# Shaping a nanobody against the flagellar assembly factor FliW

A tryptophan, flanked by aspartates in a surface loop, is the most distinctive residue of this site on FliW from Planctomycetota. Nearby lie a hydrophobic patch and an acidic stretch.

Target sequence: MEAESHLLTIASTRFGELQLEEDDLLYFPDGLLGLESCQRWILLIDWDHAACGWLQSATVPEIALAVVSPRRFVPDYQIRTTPAELQSLQLENLTEAQVLVIVGKNSCGQTLNLKAPLILNPTHRLGRQIIAKGDLPVRYVLPLSPTQLLKLAS

Starting nanobody: QVQLQESGGGLVQAGGSLRLSCAASGSFLSLVRMGWYRQAPGKEREFVATISSSGSTNYADSVKGRFTISRDNAKNTVYLQMNSLKPEDTAVYYCAVILIGSAPRGEPLAYWGQGTQVTVSS

A model of the two together, with the target as the first chain:
């Protein structure tokens, strides 16, 4: 059996050496805002906090971004996209997509960038970061949860 | 936390069929690889099948042509259609969410379900 001919190894400063298959990669043709040259990414799920994940650059070991599904924290979160944005992802509408937002922090605590979500097509494993229309915050401060806290690796 | 619930196991005669289901809950599940593993009495857990979010599949040689893995991303559910069952397929079948970095020949880094018993009688 030659089961390992598709196996890729990715270096991560945060997570060490990662082994994955080629179709585990997420492709962002335009990269991310401020990281336009980083087109290949992998999603790692936090074992202890499945509400939180890490978007690890497959090419730059030092770059990993904490992400969440925003409706876990903002249940009525809604975004609007242009037809061109959906077409570039091979999507007919957002009901086919997975939406993620980047977790940051400031002096007030952990924040979500609700203004610039990541839109992903799980079937074609394509992603794009957009600037959502409307009055959405770049730094939405997360309220304290007595039963669930986001765990961000330092 | 990822929660996995298997169903569809049972007793079936050789040559018969069963369909296993695994309902998953948790964030990001539409984006991850899922799979089925099995453990027979006195044996180590072994790989059966995996499926990526894009639908790419891999099978153990012992089940190719007889078993089919599929998934419904909208329901976060993965299925294993098992046809032409043999007594050698008797095992506890485990659903898995497969974490990246898993060794392909060893037990993967995965979140596991509780398992469902499949017994194939002659």
């Amino acid at each position: 059996m030659e089961a390992e001919s598709h196996l890729l190894t990715i270096a991560s400063t945060r997570f060490g050496e990662l082994q994955l298959e080629e179709d585990d990669l997420l492709y962002f043709p335009d990269g991310l805002l401020g990281l336009e040259s980083c087109q290949r990414w992998i999603l790692l799920i936090d074992w202890d906090h499945a509400a939180c994940g890490w978007l690890q650059s497959a090419t730059v070991p030092e770059i990993a971004l904490a992400v969440v599904s925003p409706r876990r924290f903002v249940p009525d979160y809604q975004i609007r996209t242009t037809p061109a944005e959906l077409q570039s992802l091979q999507l007919e509408n957002l009901t086919e997509a997975q939406v993620l937002v980047i977790v940051g922090k400031n002096s007030c605590g952990q924040t979500l960038n609700l203004k610039a979500p990541l839109i992903l097509n799980p079937t074609h494993r394509l992603g794009r970061q957009i600037i959502a229309k409307g009055d959405l915050p770049v730094r939405y401060v997360l309220p304290l949860s007595p039963t669930q806290l986001l765990k961000l690796a330092s | 936390q990822v929660q996995l619930q298997e169903s569809g196991g049972g007793l079936v005669q050789a040559g018969g069929s069963l369909r296993l289901s695994c309902a998953a809950s948790g964030s990001f599940l539409s984006l991850v690889r899922m799979g089925w593993y099995r453990q027979a009495p006195g044996k180590e857990r072994e790989f059966v099948a995996t499926i990526s979010s894009s639908g790419s599949t891999n099978y153990a040689d012992s089940v190719k042509g007889r078993f089919t893995i599929s998934r419904d991303n909208a329901k976060n559910t993965v299925y294993l259609q098992m046809n032409s069952l043999k007594p050698e397929d008797t095992a506890v079948y485990y659903c898995a969410v497969i974490l990246i970095g898993s060794a392909p020949r060893g037990e993967p880094l995965a979140y596991w379900g509780q398992g469902t018993q499949v017994t194939v009688s002659s």

Numbering is sequential along each chain, without an antibody numbering scheme. The effects below come from predicted structures rather than experiments, and real binding may differ. Each trial mutated the running best, initially the starting nanobody, and was compared with it.

## Trial 1: F28L

The binder's F28, in CDR1, lay against the target's L43, I45, A51, C52, G53, V68 and L100. Replacing it with leucine was expected to hurt. L28 reached the target's A50 but lost L43, G53 and V68, suggesting that the smaller side chain underfilled this hydrophobic patch. Phenylalanine stayed.

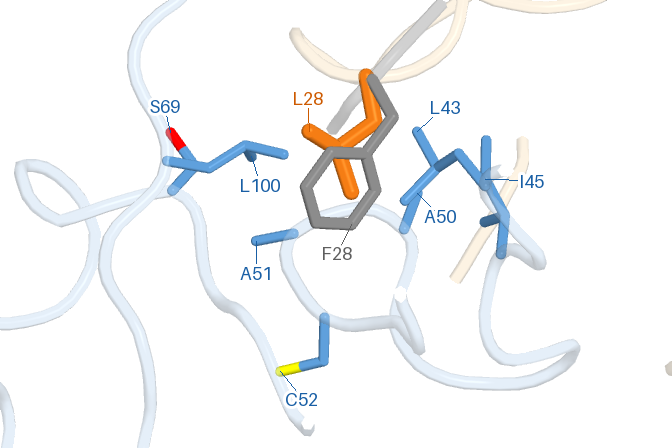
F28L is shown near the target's L43, I45 and L100, with the old side chain gray, the new one orange and target residues blue. Here and below, any dashes link polar atoms that lie close in one sampled model; the description keeps to bonds found in a majority of the models.

## Trial 2: S27F

S27 in CDR1 touched the target's A51 and hydrogen-bonded to R72. With phenylalanine there, predicted affinity hardly moved. The ring rested on the target's A51, S69 and R72, perhaps offsetting the lost bond. The mutation was not kept.

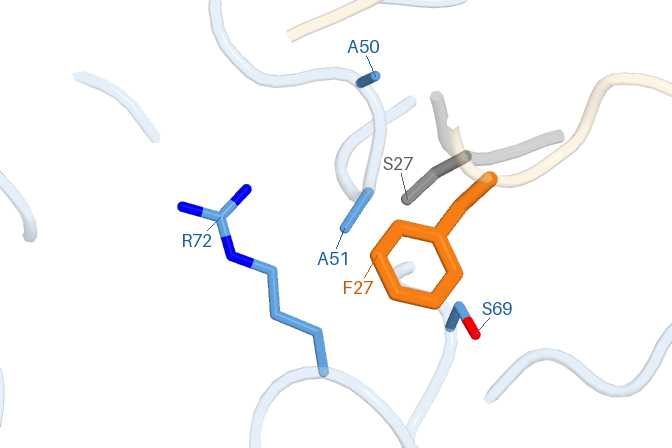
S27F is shown with the target's A51, S69 and R72.

## Trial 3: L99N

L99 in CDR3 leaned on the target's tryptophan, W47. Asparagine was predicted to be beneficial and entered the running best. N99 kept that contact, reached the target's L44 and I45, and hydrogen-bonded to the I45 backbone. The binder's V2, L29 and V32 also settled against W47. An amide can pair with exposed backbone, as leucine's side chain cannot, which may explain the gain.

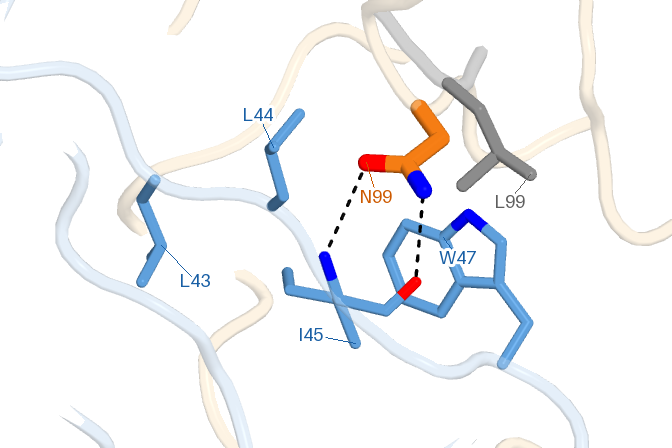
L99N is shown with the target's L44, I45 and W47.

## Trial 4: S53A

S53 in CDR2 touched the target's P122 and hydrogen-bonded to its backbone and to R125. Alanine was predicted to be neutral and was not adopted. A53 lost those bonds but lay against R125, while the binder's R33 gained a possibly compensating salt bridge to the target's D23.

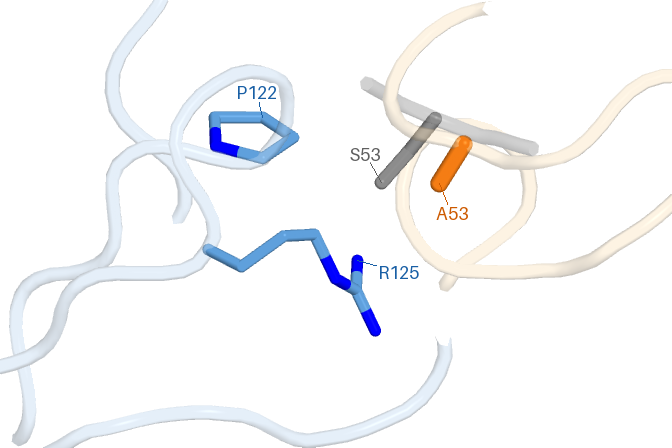
S53A is shown with the target's P122 and R125.

## Trial 5: V32Y

V32 in CDR1 now rested on the target's W47. Tyrosine left the modelled interaction about as strong as before. Y32 contacted the target's I45 and W47 and hydrogen-bonded to the backbone of L43 and I45, but the binder's F28 and L31 lost some packing. Gains and losses apparently cancelled, and valine remained.

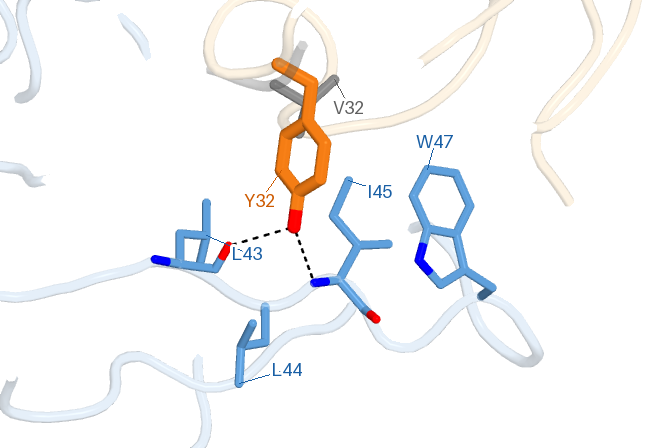
V32Y is shown with the target's L43, I45 and W47.

## Trial 6: S30A

S30 in CDR1 hydrogen-bonded to the target's Q98 and touched P122. Predicted affinity was essentially unchanged with alanine. A30 contacted both residues without the bond, so the hydroxyl seemed to contribute little. Serine was retained.

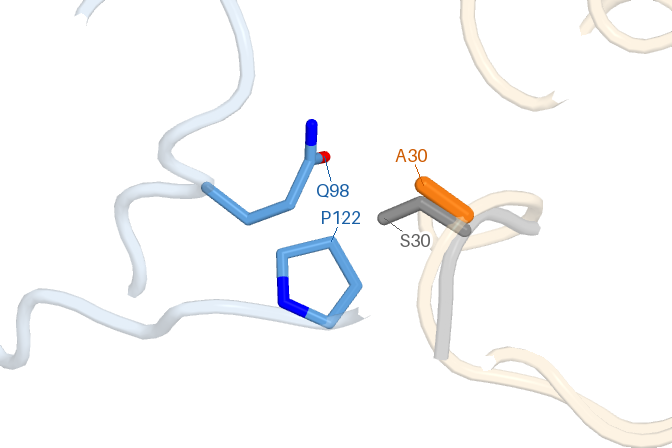
S30A is shown with the target's Q98 and P122.

## Trial 7: V32W

The binder's V32, still against the target's W47, was changed to tryptophan. Predicted affinity fell, and the mutation was dropped. W32 touched the target's I45 instead, and the binder's V2 also left W47. Like tyrosine, it disturbed the packing of the binder's F28, but it offered no backbone hydrogen bonds in return, a plausible reason for the difference.

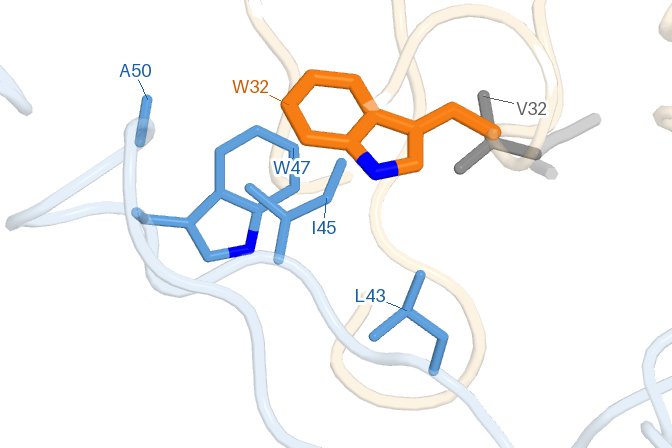
V32W is shown with the target's I45 and W47.

## Trial 8: S52N

S52 in CDR2 hydrogen-bonded to the target's D23. With asparagine, the modelled interaction got stronger, giving a new running best. N52 bonded to the D23 backbone and to D24, while the binder's S56 gained packing against D23. The longer amide probably spanned this acidic stretch better than a hydroxyl.

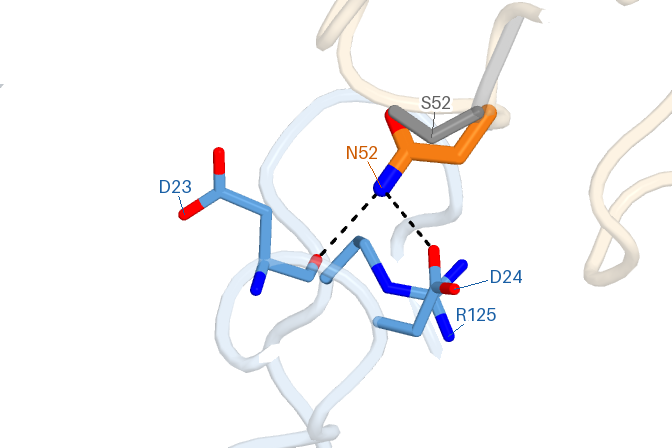
S52N is shown with the target's D23 and D24.

## Trial 9: S30N, N58F and I98P

The binder's S30 was hydrogen-bonded to the target's Q98, and N58 in CDR2 to E21, while I98 in CDR3 had no lasting contact. Mutating them together increased predicted affinity, and all were carried forward. N30 kept the Q98 bond, F58 lay against E21, and the P98 backbone hydrogen-bonded to the target's W47. The binder's N99 now bonded to the W47 backbone, and I100 reached the target's F15. This trial alone could not apportion the credit.

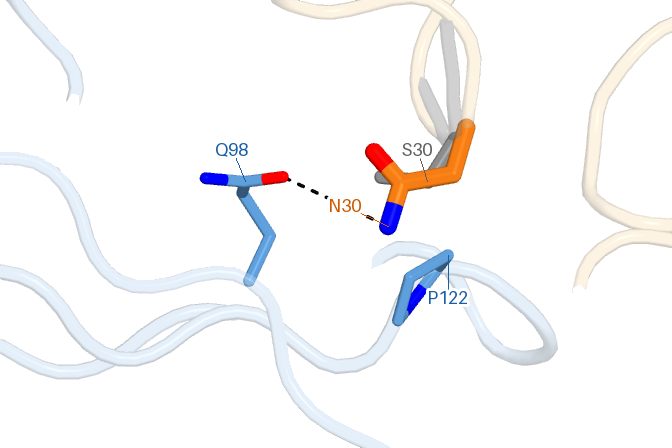
S30N is shown with the target's Q98 and P122.

## Trial 10: V97R

V97 in CDR3 sat against the target's W47. Arginine was predicted to be strongly deleterious and was discarded. R97 still touched W47, but the binder's N99 lost its bond to that residue's backbone. The contacts hardly explain so large an effect, though a long, charged side chain may have been difficult to accommodate here.

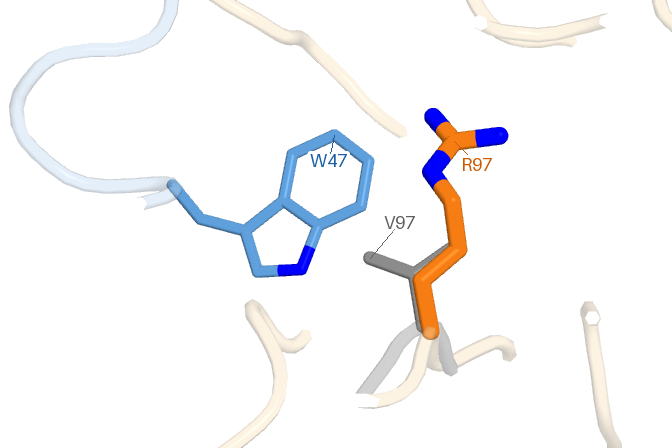
V97R is shown with the target's W47.

## Trial 11: S53A

The binder's S53, still bonded to the target's P122 backbone and R125, was again replaced by alanine. This time predicted affinity decreased, so serine stayed. A53 only grazed the target's P122, T123 and R125, and no salt bridge was gained. The cost of removing the hydroxyl evidently depended on the surrounding design.

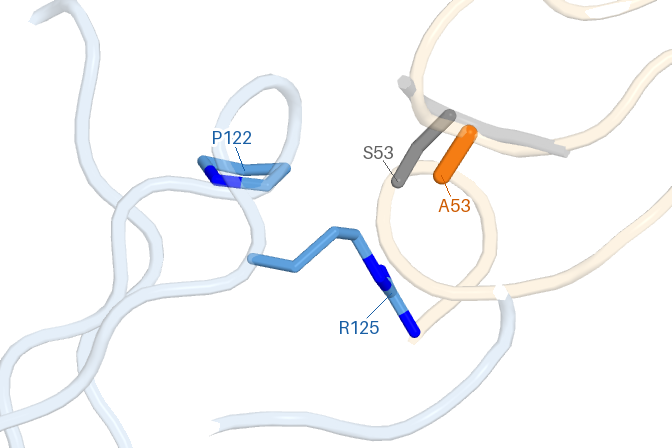
S53A is shown beside the target's P122 and R125.

## Trial 12: P98I

The binder's P98, whose backbone bonded to the target's W47, was returned to isoleucine. The modelled interaction got weaker, and proline was kept. I98 scarcely reached W47, and the binder's L29 and V32 lost contact with it too. This reversion isolated a contribution from proline, whose ring may hold CDR3 in a suitable shape.

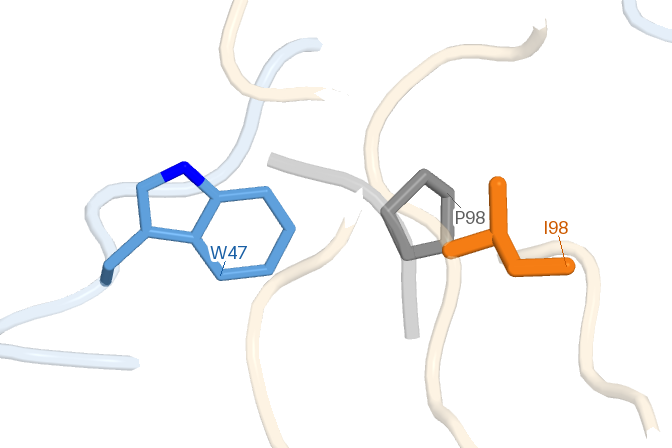
P98I is shown with the target's W47.

## Trial 13: S53W

Tryptophan replaced the binder's S53, next to the target's P122 and R125. It was expected neither to help nor to hurt, and was not adopted. W53 kept a bond to the P122 backbone and lay against the target's D24, P122 and R125, although CDR1 lost some packing. The position apparently tolerated bulk that maintained contact with this patch.

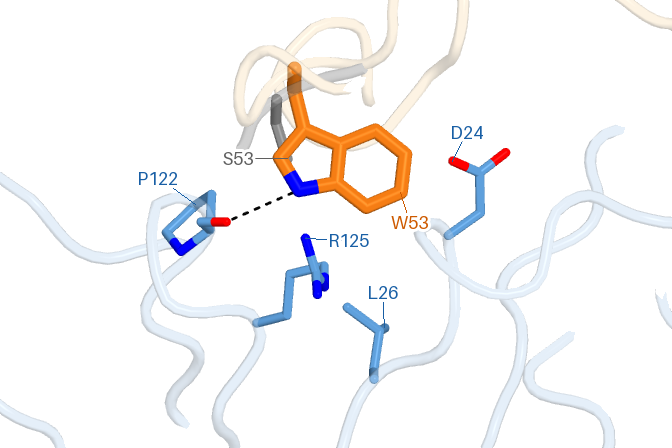
S53W is shown with the target's D24, P122 and R125.

## Trial 14: S54H, F58W and G101M

In CDR2, S54 touched the target's R125 and F58 touched E21, while G101 in CDR3 only brushed L18. With all three mutated, predicted affinity fell sharply, and the set was rejected. The nanobody shifted on the target. H54 kept the R125 contact and bonded to the T123 backbone, but W58 and M101 made only glancing contacts, and the binder's I100 and P104 lost packing. Added bulk may have forced the shift, though no single mutation could be blamed.

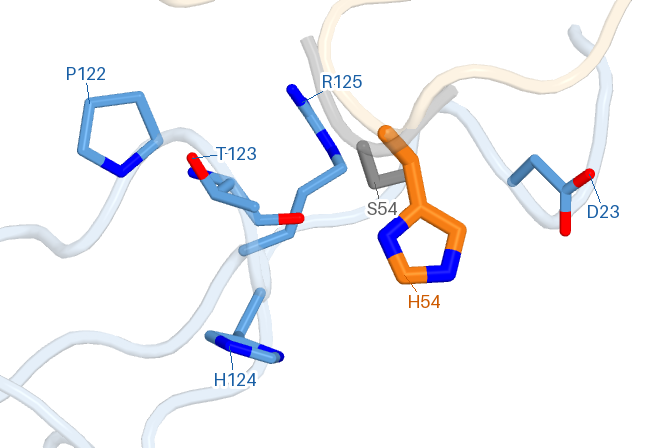
S54H is shown with the target's T123 and R125.

## Trial 15: N99Q, P104Y and R105P

In CDR3, N99 bonded to the target's W47 backbone, P104 lay across L7, Q19, L20 and E21, and R105 formed a salt bridge with E21. The combined mutations were expected to hurt and were not kept. Q99 and P105 held no persistent contacts, and Y104 touched only E21. Any of these losses could have contributed.

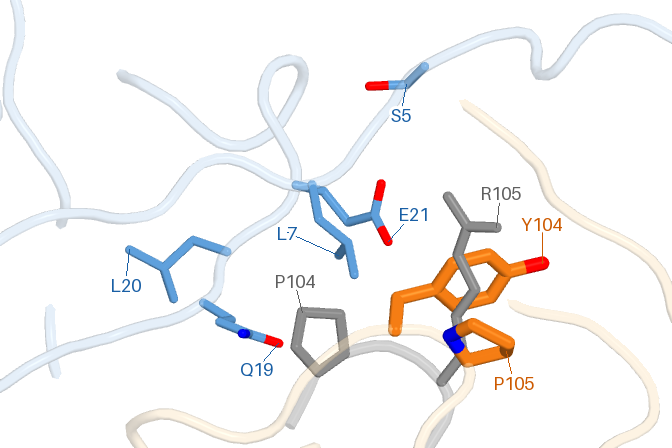
P104Y and R105P are shown with the target's L7, Q19, L20 and E21.

## What the target wants from a binder

The best design overall came from trial 9 and carried S30N, S52N, N58F, I98P and L99N. Its predicted affinity was far above that of the start, and its interface was modelled with confidence.

Final nanobody: QVQLQESGGGLVQAGGSLRLSCAASGSFLNLVRMGWYRQAPGKEREFVATINSSGSTFYADSVKGRFTISRDNAKNTVYLQMNSLKPEDTAVYYCAVPNIGSAPRGEPLAYWGQGTQVTVSS

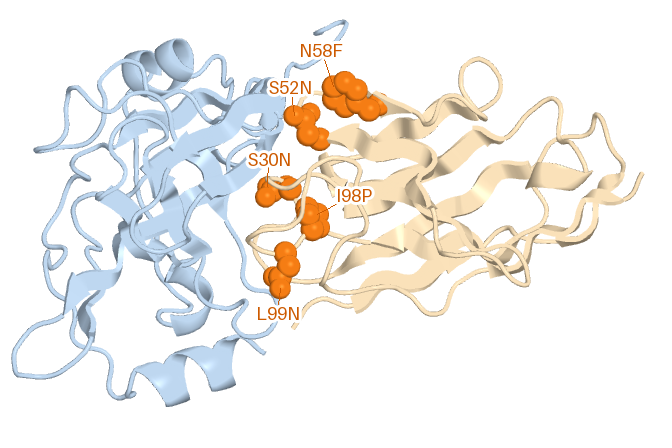
The final complex is shown with the target pale blue, the binder pale orange and side chains that differ from the start as orange spheres.

The predictions favored surrounding the target's W47 with compact side chains and backbone hydrogen bonds: valine at binder positions 32 and 97, proline at 98 and asparagine at 99, alongside Y111. The hydrophobic patch around the target's L43 and L100 preferred phenylalanine to leucine at binder position 28, with L31 packed nearby.

On the polar side, the predictions favored asparagine at binder position 52, facing the target's D23 and D24, and a residue at 53 that stays engaged with P122 and R125, for which serine sufficed. The binder's R33 and R105 paired with the target's D24 and E21, and I100 and P104 added packing, though none was tested alone.

The predictions argued against shrinking the binder's F28, placing tryptophan at 32 or arginine at 97, and removing the proline at 98. They also disfavored enlarging 54, 58 and 101 together, or replacing N99, P104 and R105 as a group.